The target is a DUF4440 domain-containing protein from Acidobacteriaceae, and the binder is a nanobody. All structures and outcomes here are computed predictions, plausible but untested by experiment.

Target sequence: MHVKKHSLKEQVEALEEQWRVAQLAGDTGTMGKMLSDDYVGISMTGEVDTKAQQLRRVTDRRMVLTKIELSDMKVKLVGAVAIVTSQAQVEGTNDGISVQGTYRYTRIYRHLPTGQWRITSFEATREHHHRHDGQTADSQVPPVAPGEPQPATESK

Starting nanobody: QVQLVESGGGLVQAGGSLRLSCAASGLTLSEGGSGWFRQAPGKEREFVAAIFPFDLTAYADSVKGRFTISRDNSKNTQYLQMNSLKPEDTAVYYCAARPYRSGSGYGTFSYWGQGTQVTVSS

Computed backbone of the complex, before any changes:
Amino acid sequence: MHVKKHSLKEQVEALEEQWRVAQLAGDTGTMGKMLSDDYVGISMTGEVDTKAQQLRRVTDRRMVLTKIELSDMKVKLVGAVAIVTSQAQVEGTNDGISVQGTYRYTRIYRHLPTGQWRITSFEATREHHHRHDGQTADSQVPPVAPGEPQPATESK
Amino acid sequence: QVQLVESGGGLVQAGGSLRLSCAASGLTLSEGGSGWFRQAPGKEREFVAAIFPFDLTAYADSVKGRFTISRDNSKNTQYLQMNSLKPEDTAVYYCAARPYRSGSGYGTFSYWGQGTQVTVSS
């Protein structure tokens, strides 16, 4: 008998990566298989979406994400539910408006009796941090590794 | 040292099929994500397909239904079966992989092969 609980968090981490890649690729077939039929989520711009509305947003090119970089991912198992939180660096547009920024993601997965998982909800909250006052994430930070080109600090 | 070695590229007529292989050493493909990207001359590299732990997959819309990614864990090798090939599929195909990073989530693909040319003639 394999240890199902050890792999449950790993399964959900892999599913979160599958979703990230599918969303960047516009892979609505994969997204549709991953979403629960009773999914309800909140878009990055505050709209409440059903499964069909979420998929339509991608199909209609209303939301086009060009970068999603996840970090600080945590998975908490609560009965048949996995709560996944992560930090996301996002680039893209929603209805023509930039959604670029740093977000805190929450995605909720339900573990089915069949052993499969389905996404039941999602929301993202835009983070506030010191870089809001004029320096963005794409500003060159002083070198963190020797030997990297660093044009802004090369004068020394 | 991680190595990813592609094979199976070549010249094929439109409508034909090819199977690409990518043998990995220095990492275990089943523990992280792996996949294929392609780059045509003068274009940016684009995502084609990925396979993750537990055989989860994702595909670019342009190849959905025609391409199938798979993995043979006993050989530490991933495959891309390409059917119904079109001239637009002509590109250098790159195998890519990312290691699993517990507690931090997945990063970008960190390891890349040298590429294998696929040419689809009309």
């Amino acid at each position: 008998m394999h240890v199902k609980k050890h792999s449950l968090k790993e399964q959900v981490e892999a599913l979160e990566e599958q979703w990230r890649v599918a969303q960047l690729a516009g892979d609505t077939g994969t997204m549709g298989k991953m979403l629960s039929d009773d999914y309800v989520g909140i878009s990055m711009t505050g709209e409440v979406d059903t499964k069909a509305q979420q998929l339509r947003r991608v199909t209609d090119r209303r939301m086009v994400l060009t970068k999603i970089e996840l970090s600080d991912m945590k998975v908490k198992l609560v009965g048949a539910v996995a709560i996944v939180t992560s930090q996301a660096q996002v680039e893209g547009t929603n209805d023509g408006i930039s959604v670029q920024g740093t977000y805190r993601y929450t995605r909720i997965y339900r573990h089915l009796p069949t052993g499969q998982w389905r996404i039941t909800s999602f929301e993202a909250t835009r983070e506030h941090h010191h870089r809001h006052d004029g320096q963005t994430a794409d500003s060159q930070v002083p070198p963190v590794a020797p030997g990297e080109p660093q044009p802004a600090t090369e004068s020394k | 040292q991680v190595q990813l070695v592609e094979s199976g590229g070549g010249l094929v007529q439109a409508g034909g099929s090819l199977r690409l292989s990518c043998a990995a050493s220095g990492l275990t493909l089943s523990e992280g994500g792996s996949g294929w990207f392609r780059q045509a001359p003068g274009k940016e590299r684009e995502f084609v397909a990925a396979i993750f732990p537990f055989d989860l997959t994702a595909y670019a819309d342009s190849v959905k239904g025609r391409f199938t990614i798979s993995r043979d864990n006993s050989k530490n090798t991933q495959y891309l079966q390409m059917n119904s090939l079109k001239p637009e599929d002509t590109a250098v195909y790159y195998c890519a992989a990312r290691p699993y990073r517990s507690g931090s989530g997945y990063g970008t693909f960190s390891y890349w092969g040298q590429g294998t040319q696929v040419t689809v003639s009309s």

Residues are numbered sequentially along each chain, not by an antibody scheme.

The nanobody lays CDR2 along a target helix. Its F52, P53, F54, L56 and A58, with framework F47, cover the stretch from target E10 to A25. The backbones of binder T57 and Y59 hydrogen-bond to target Q18 and D27, and framework K64 forms a salt bridge with that D27. In CDR3, R98 pairs with target E17 while lying near the like-charged R20, Y100 hydrogen-bonds to target E13, and Y106 rests on target A14 and E17.

Each candidate is compared with the parent sequence, the best design up to that point.

## Candidate 1

What does A to L at position 58 of the binder do?

Prediction: It is expected to hurt greatly. In CDR2, A58 fits against target V21 and A22, whereas with leucine the model finds no reliable pose. A branched, nonpolar side chain may be hard to accommodate so near the helix.

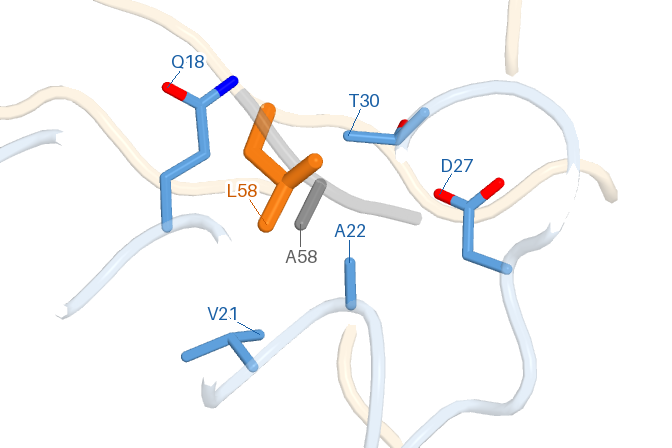
A to L at position 58 near target Q18, V21, A22 and D27, with the old side chain gray, the new one orange and target residues blue. These views use one predicted model apiece and draw its polar contacts as dashes; a bond that most other predictions lack is treated as absent in the text.

## Candidate 2

How does P to S at position 53 fare?

Prediction: The candidate is predicted to bind worse. The CDR2 proline sits against target A14, but serine only grazes it, and the binder shifts. The small polar side chain probably covers this nonpolar spot less well.

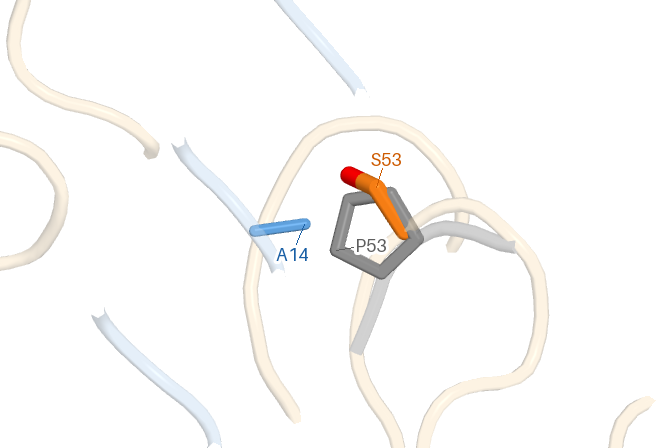
P to S at position 53, beside target A14.

## Candidate 3

What follows from A to W at position 58 with G to F at position 105?

Prediction: The pair is computed to be highly unfavorable. The parent's A58 contacts target V21 and A22, and G105 in CDR3 brushes M73. With both rings added, no dependable complex emerges. Crowding at 58 would echo the leucine result, though either substitution could be responsible.

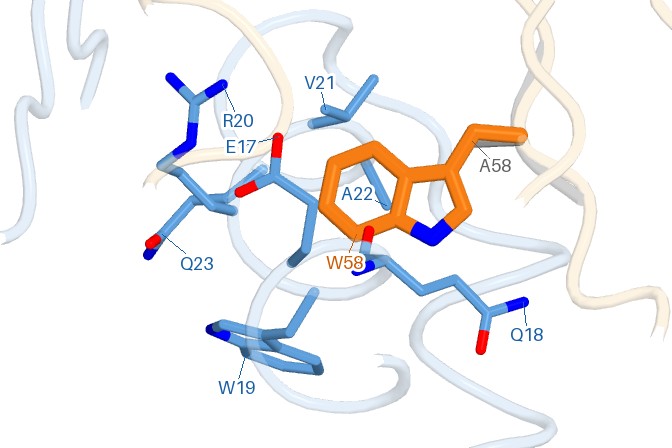
A to W at position 58, laid onto the earlier pose, among target residues E17 to Q23.

## Candidate 4

What about A to N at position 58 with T to S at position 108?

Prediction: The combination is predicted to be neutral. N58 trades packing on target V21 and A22 for packing on Q18 and hydrogen bonds to it, including to its backbone. In CDR3, S108 loses threonine's faint touch on target E69. Binder R45 and W112 gain contact with target P149, while the Y59 bond to target D27 and Y106 packing on target A14 disappear.

Gains and losses may cancel. Asparagine is close to leucine in size, so polarity or shape also seems to matter at 58.

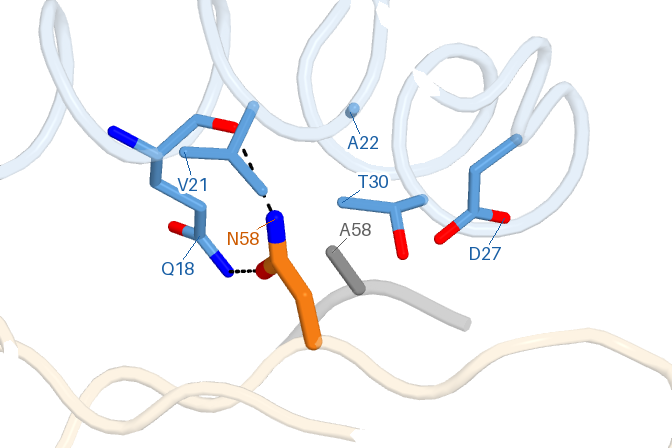
A to N at position 58, with target Q18, V21, A22 and D27.

## Candidate 5

How does the binder respond to A to Y at position 58 and Y to R at position 59?

Prediction: It is predicted to bind far worse. These CDR2 neighbors normally supply packing on target V21 and A22 and a backbone bond to D27, but the candidate cannot be placed with confidence. Another ring at 58 is a plausible cause, although the arginine's effect is not separated.

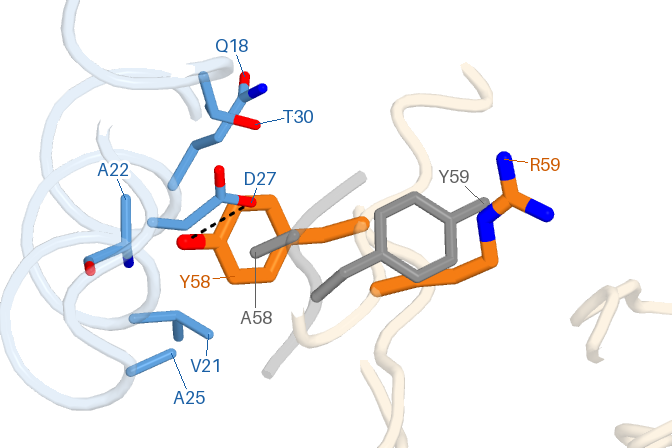
A to Y at position 58 and Y to R at position 59, near target V21, A22, A25 and D27.

## Candidate 6

What is the effect of F to Y at position 52?

Prediction: This substitution is predicted to be strongly deleterious. F52 in CDR2 lies across target E17, Q18 and V21, and tyrosine leaves the binding position uncertain. Its added hydroxyl may lack room or a hydrogen-bond partner there.

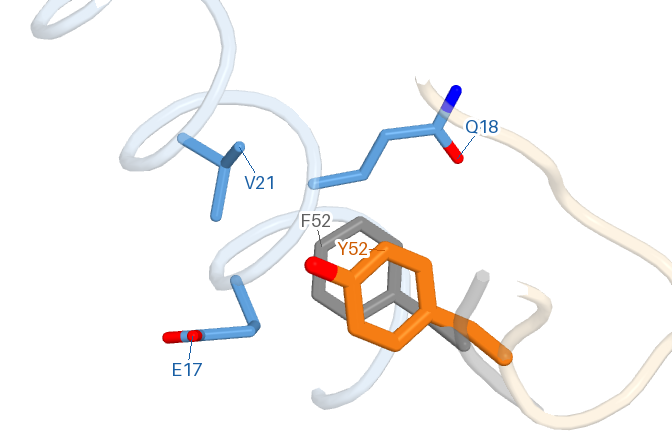
F to Y at position 52, with target E17, Q18 and V21.

## Candidate 7

What happens with P to G at position 53 and L to I at position 56?

Prediction: Together they are expected to hurt badly. In the parent's CDR2, P53 meets target A14 and L56 covers A14, L15 and Q18. The candidate yields no trustworthy pose. Glycine removes a side chain and loosens the loop, while isoleucine branches nearer the backbone, and either might spoil the fit.

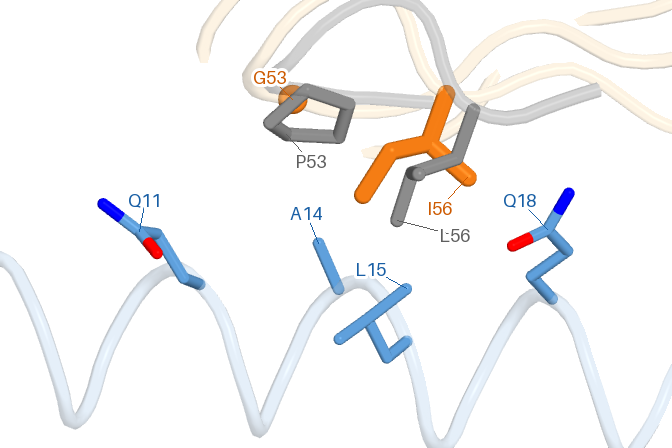
P to G at position 53 and L to I at position 56, near target Q11, A14, L15 and Q18.

## Candidate 8

What does G to T at position 105 do?

Prediction: It is expected to help. Glycine hardly reaches target M73, whereas threonine packs on E69 in a target strand. The binder repositions, and its Y106 leaves target A14, packs on M73 and forms a backbone-to-backbone hydrogen bond with L70. Threonine favors extended backbones, which may help CDR3 align with the strand. This candidate becomes the parent sequence.

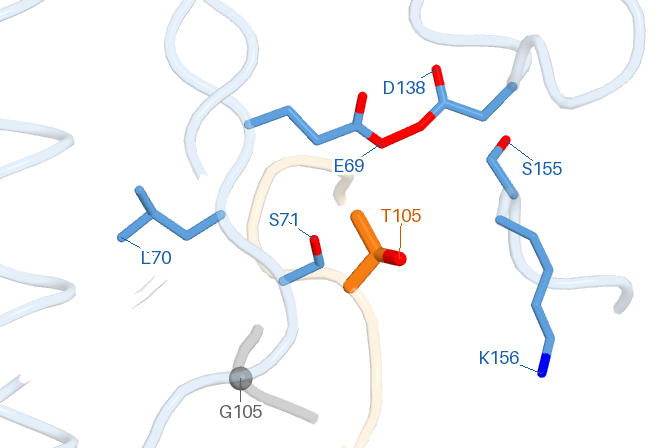
G to T at position 105, with the old binder laid onto the new pose, near target E69, L70 and S71.

## Candidate 9

How does G to S at position 33 fare?

Prediction: The substitution is computed to be favorable. This CDR1 glycine has no consistent target contact, but serine hydrogen-bonds to target E17. The pose adjusts, and binder Y100 now packs on E17 too. A small hydroxyl seems well suited to that carboxylate. S33 joins T105 in the parent sequence.

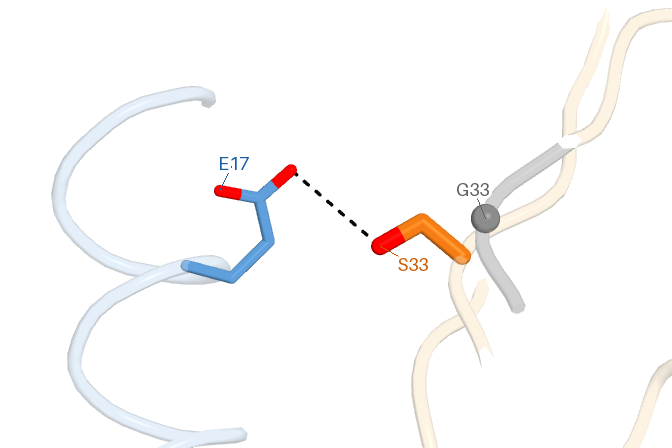
G to S at position 33, beside target E17.

## Candidate 10

What comes of F to L at position 54 with Y to N at position 106?

Prediction: The candidate is predicted to bind much worse. F54 in CDR2 covers target E10, Q11 and A14, while Y106 in CDR3 contacts E17, L70 and M73. Without these rings, the model settles on no convincing arrangement. Lost packing is a likely reason, but it cannot be assigned to one site.

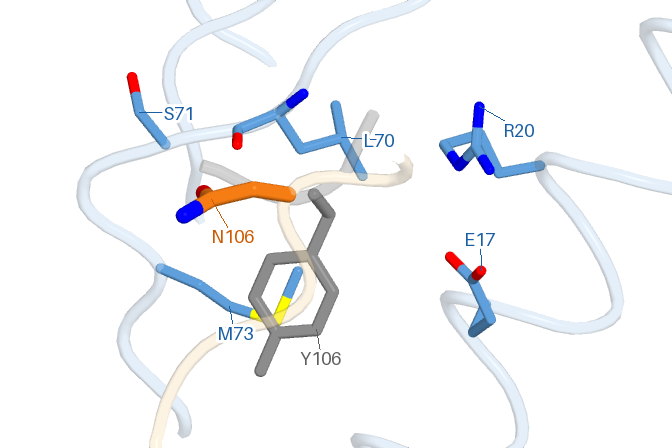
Y to N at position 106, with target E17, R20, L70 and M73.

## Candidate 11

What about F to V at position 52 with R to W at position 98?

Prediction: The pair is predicted to be deleterious. V52 still contacts target E17, Q18 and V21, but W98 gives up the E17 salt bridge and only skims R20. The binder moves, losing P53 packing on target A14 and the G107 backbone bond to target R20. New contacts from S33 to target E17 and K64 to target T30 apparently do not compensate. The lost charge pair may matter, as may the smaller side chain at 52.

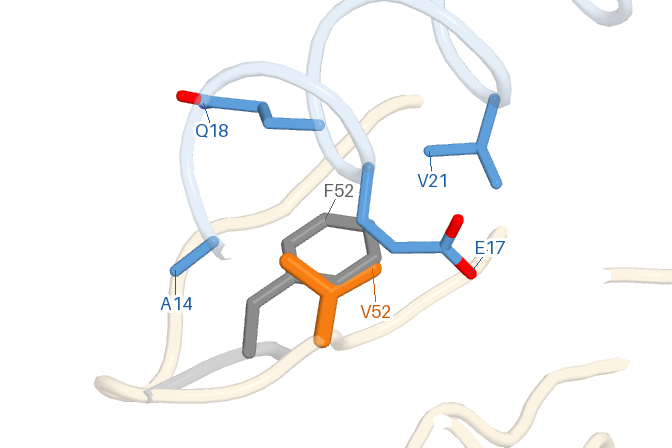
F to V at position 52, with target A14, E17, Q18 and V21.

## Candidate 12

What is the effect of S to N at position 33?

Prediction: It is computed to be very unfavorable. Asparagine keeps the hydrogen bond to target E17 and adds packing there, but binder R98 loses its salt bridge to E17 and moves away from target R20. The longer side chain may displace the arginine, so a local gain costs a neighbor its interaction.

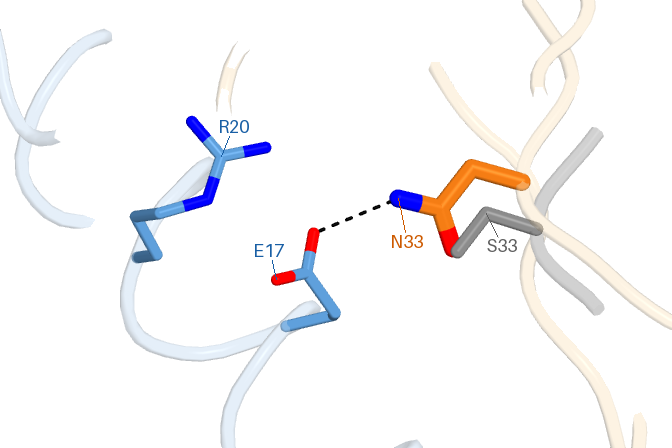
S to N at position 33, near target E17 and R20.

## Candidate 13

What does Y to R at position 100 do?

Prediction: It is expected to make little difference. The CDR3 tyrosine packs on target E17, whereas arginine forms a salt bridge with E10. The two contacts may be of similar value, and the parent sequence keeps Y100.

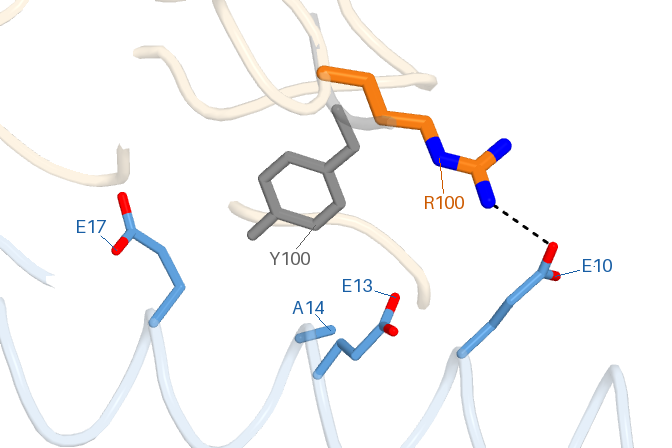
Y to R at position 100, with target E10, E13, A14 and E17.

## Candidate 14

What follows from P to R at position 53 with T to P at position 108?

Prediction: The pair is predicted to be beneficial. R53 exchanges proline's contact with target A14 for packing and a salt bridge on E10. P108 rests on target E69, where threonine had no lasting contact. Binder Y100 swaps packing on target E17 for a hydrogen bond to E13.

Arginine suits the acidic helix, and proline may steady CDR3, but their contributions are not separated. Both enter the parent sequence.

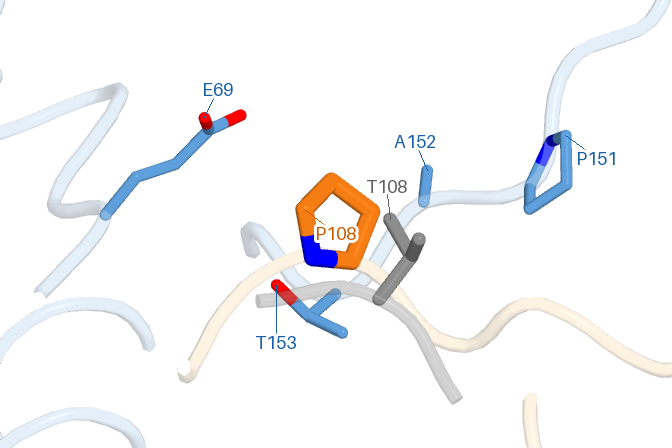
T to P at position 108, near target E69, P151, A152 and T153.

## Candidate 15

How does Y to Q at position 106 fare?

Prediction: It is predicted to be neutral. Glutamine loses tyrosine's packing on target L70 and M73 but retains the backbone bond with L70. It also packs on target E16 and E17 and hydrogen-bonds to the backbone of E13 and E17. These polar contacts seem to make up for the ring. The parent keeps Y106.

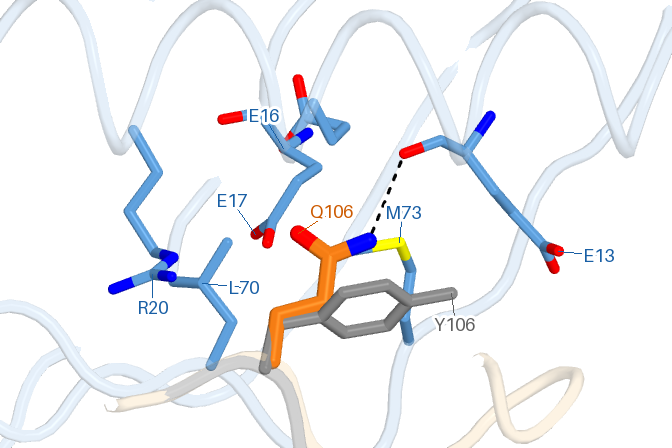
Y to Q at position 106, with target E13, E16, E17, R20, L70 and M73.

## Candidate 16

What happens with T to M at position 105 and G to Q at position 107?

Prediction: The pair is expected to hurt severely. T105 now only brushes the target strand, whereas methionine contacts E13, E16, E17, L70 and M73. Q107 loses glycine's backbone bond to target R20. In the altered pose, binder Y106 leaves target E17 and M73 for E69. Methionine may take the tyrosine's place, or CDR3 may need glycine's flexibility.

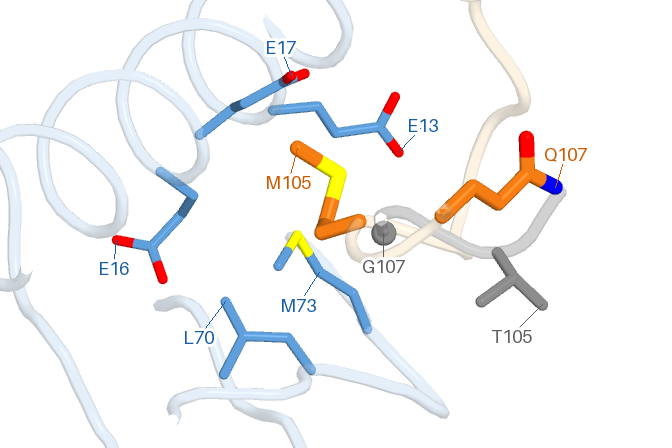
T to M at position 105 and G to Q at position 107, with the old binder laid onto the new pose, near target E13, E16, E17, L70 and M73.

## Candidate 17

What comes of Y to F at position 106 with G to E at position 107?

Prediction: The candidate is predicted to bind worse. F106 keeps its packing and backbone bond with target L70 but loses E17 and M73. E107 forfeits the bond to target R20, and the binder shifts. Replacing G107 again accompanies a setback, though the missing hydroxyl at 106 could contribute.

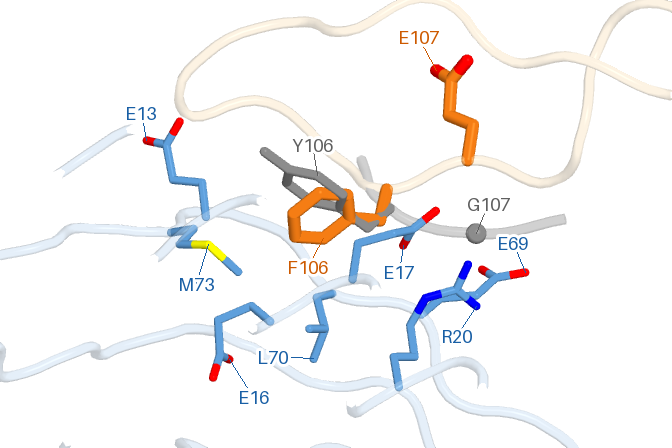
Y to F at position 106 and G to E at position 107, near target E17, R20, E69, L70 and M73.

## What the target favors

The best design is candidate 14, which carries S33, R53, T105 and P108. It has a confidently modelled interface and is predicted to bind far better than the starting nanobody.

Final sequence: QVQLVESGGGLVQAGGSLRLSCAASGLTLSEGSSGWFRQAPGKEREFVAAIFRFDLTAYADSVKGRFTISRDNSKNTQYLQMNSLKPEDTAVYYCAARPYRSGSTYGPFSYWGQGTQVTVSS

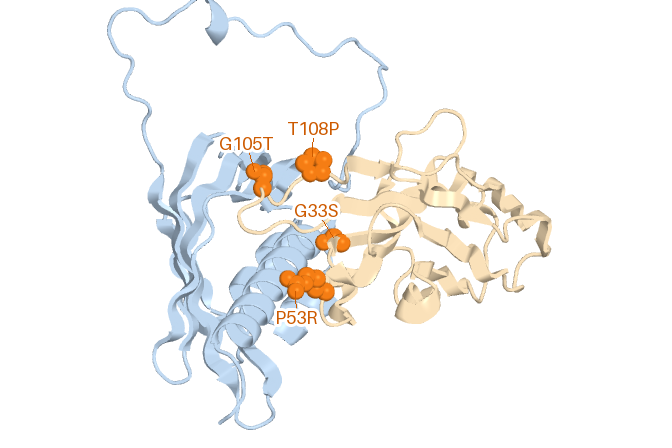
The final complex, with the target pale blue, the binder pale orange and side chains that differ from the start as orange spheres.

The predictions favor close nonpolar packing along the target helix, supplied by binder F47, F52, F54, L56 and A58. Around it, acidic target residues take positive charges or hydrogen-bond donors: binder R53 for E10, Y100 for E13, S33 and R98 for E17, and K64 for D27. Arginine is a comparable option at 100, as tested before R53 was present.

In CDR3, the predictions favor threonine at 105, tyrosine or glutamine at 106 with its backbone bonded to target L70, and glycine at 107 bonded to target R20. Proline at 108 is supported only together with R53.

They argue against leucine at 58, tyrosine at 52, serine at 53 and asparagine at 33. Rings at 58 and replacements of G107 also look risky, though these appear only in pairs. Extra contacts seem worthwhile when they leave the neighboring salt bridges and backbone bonds intact.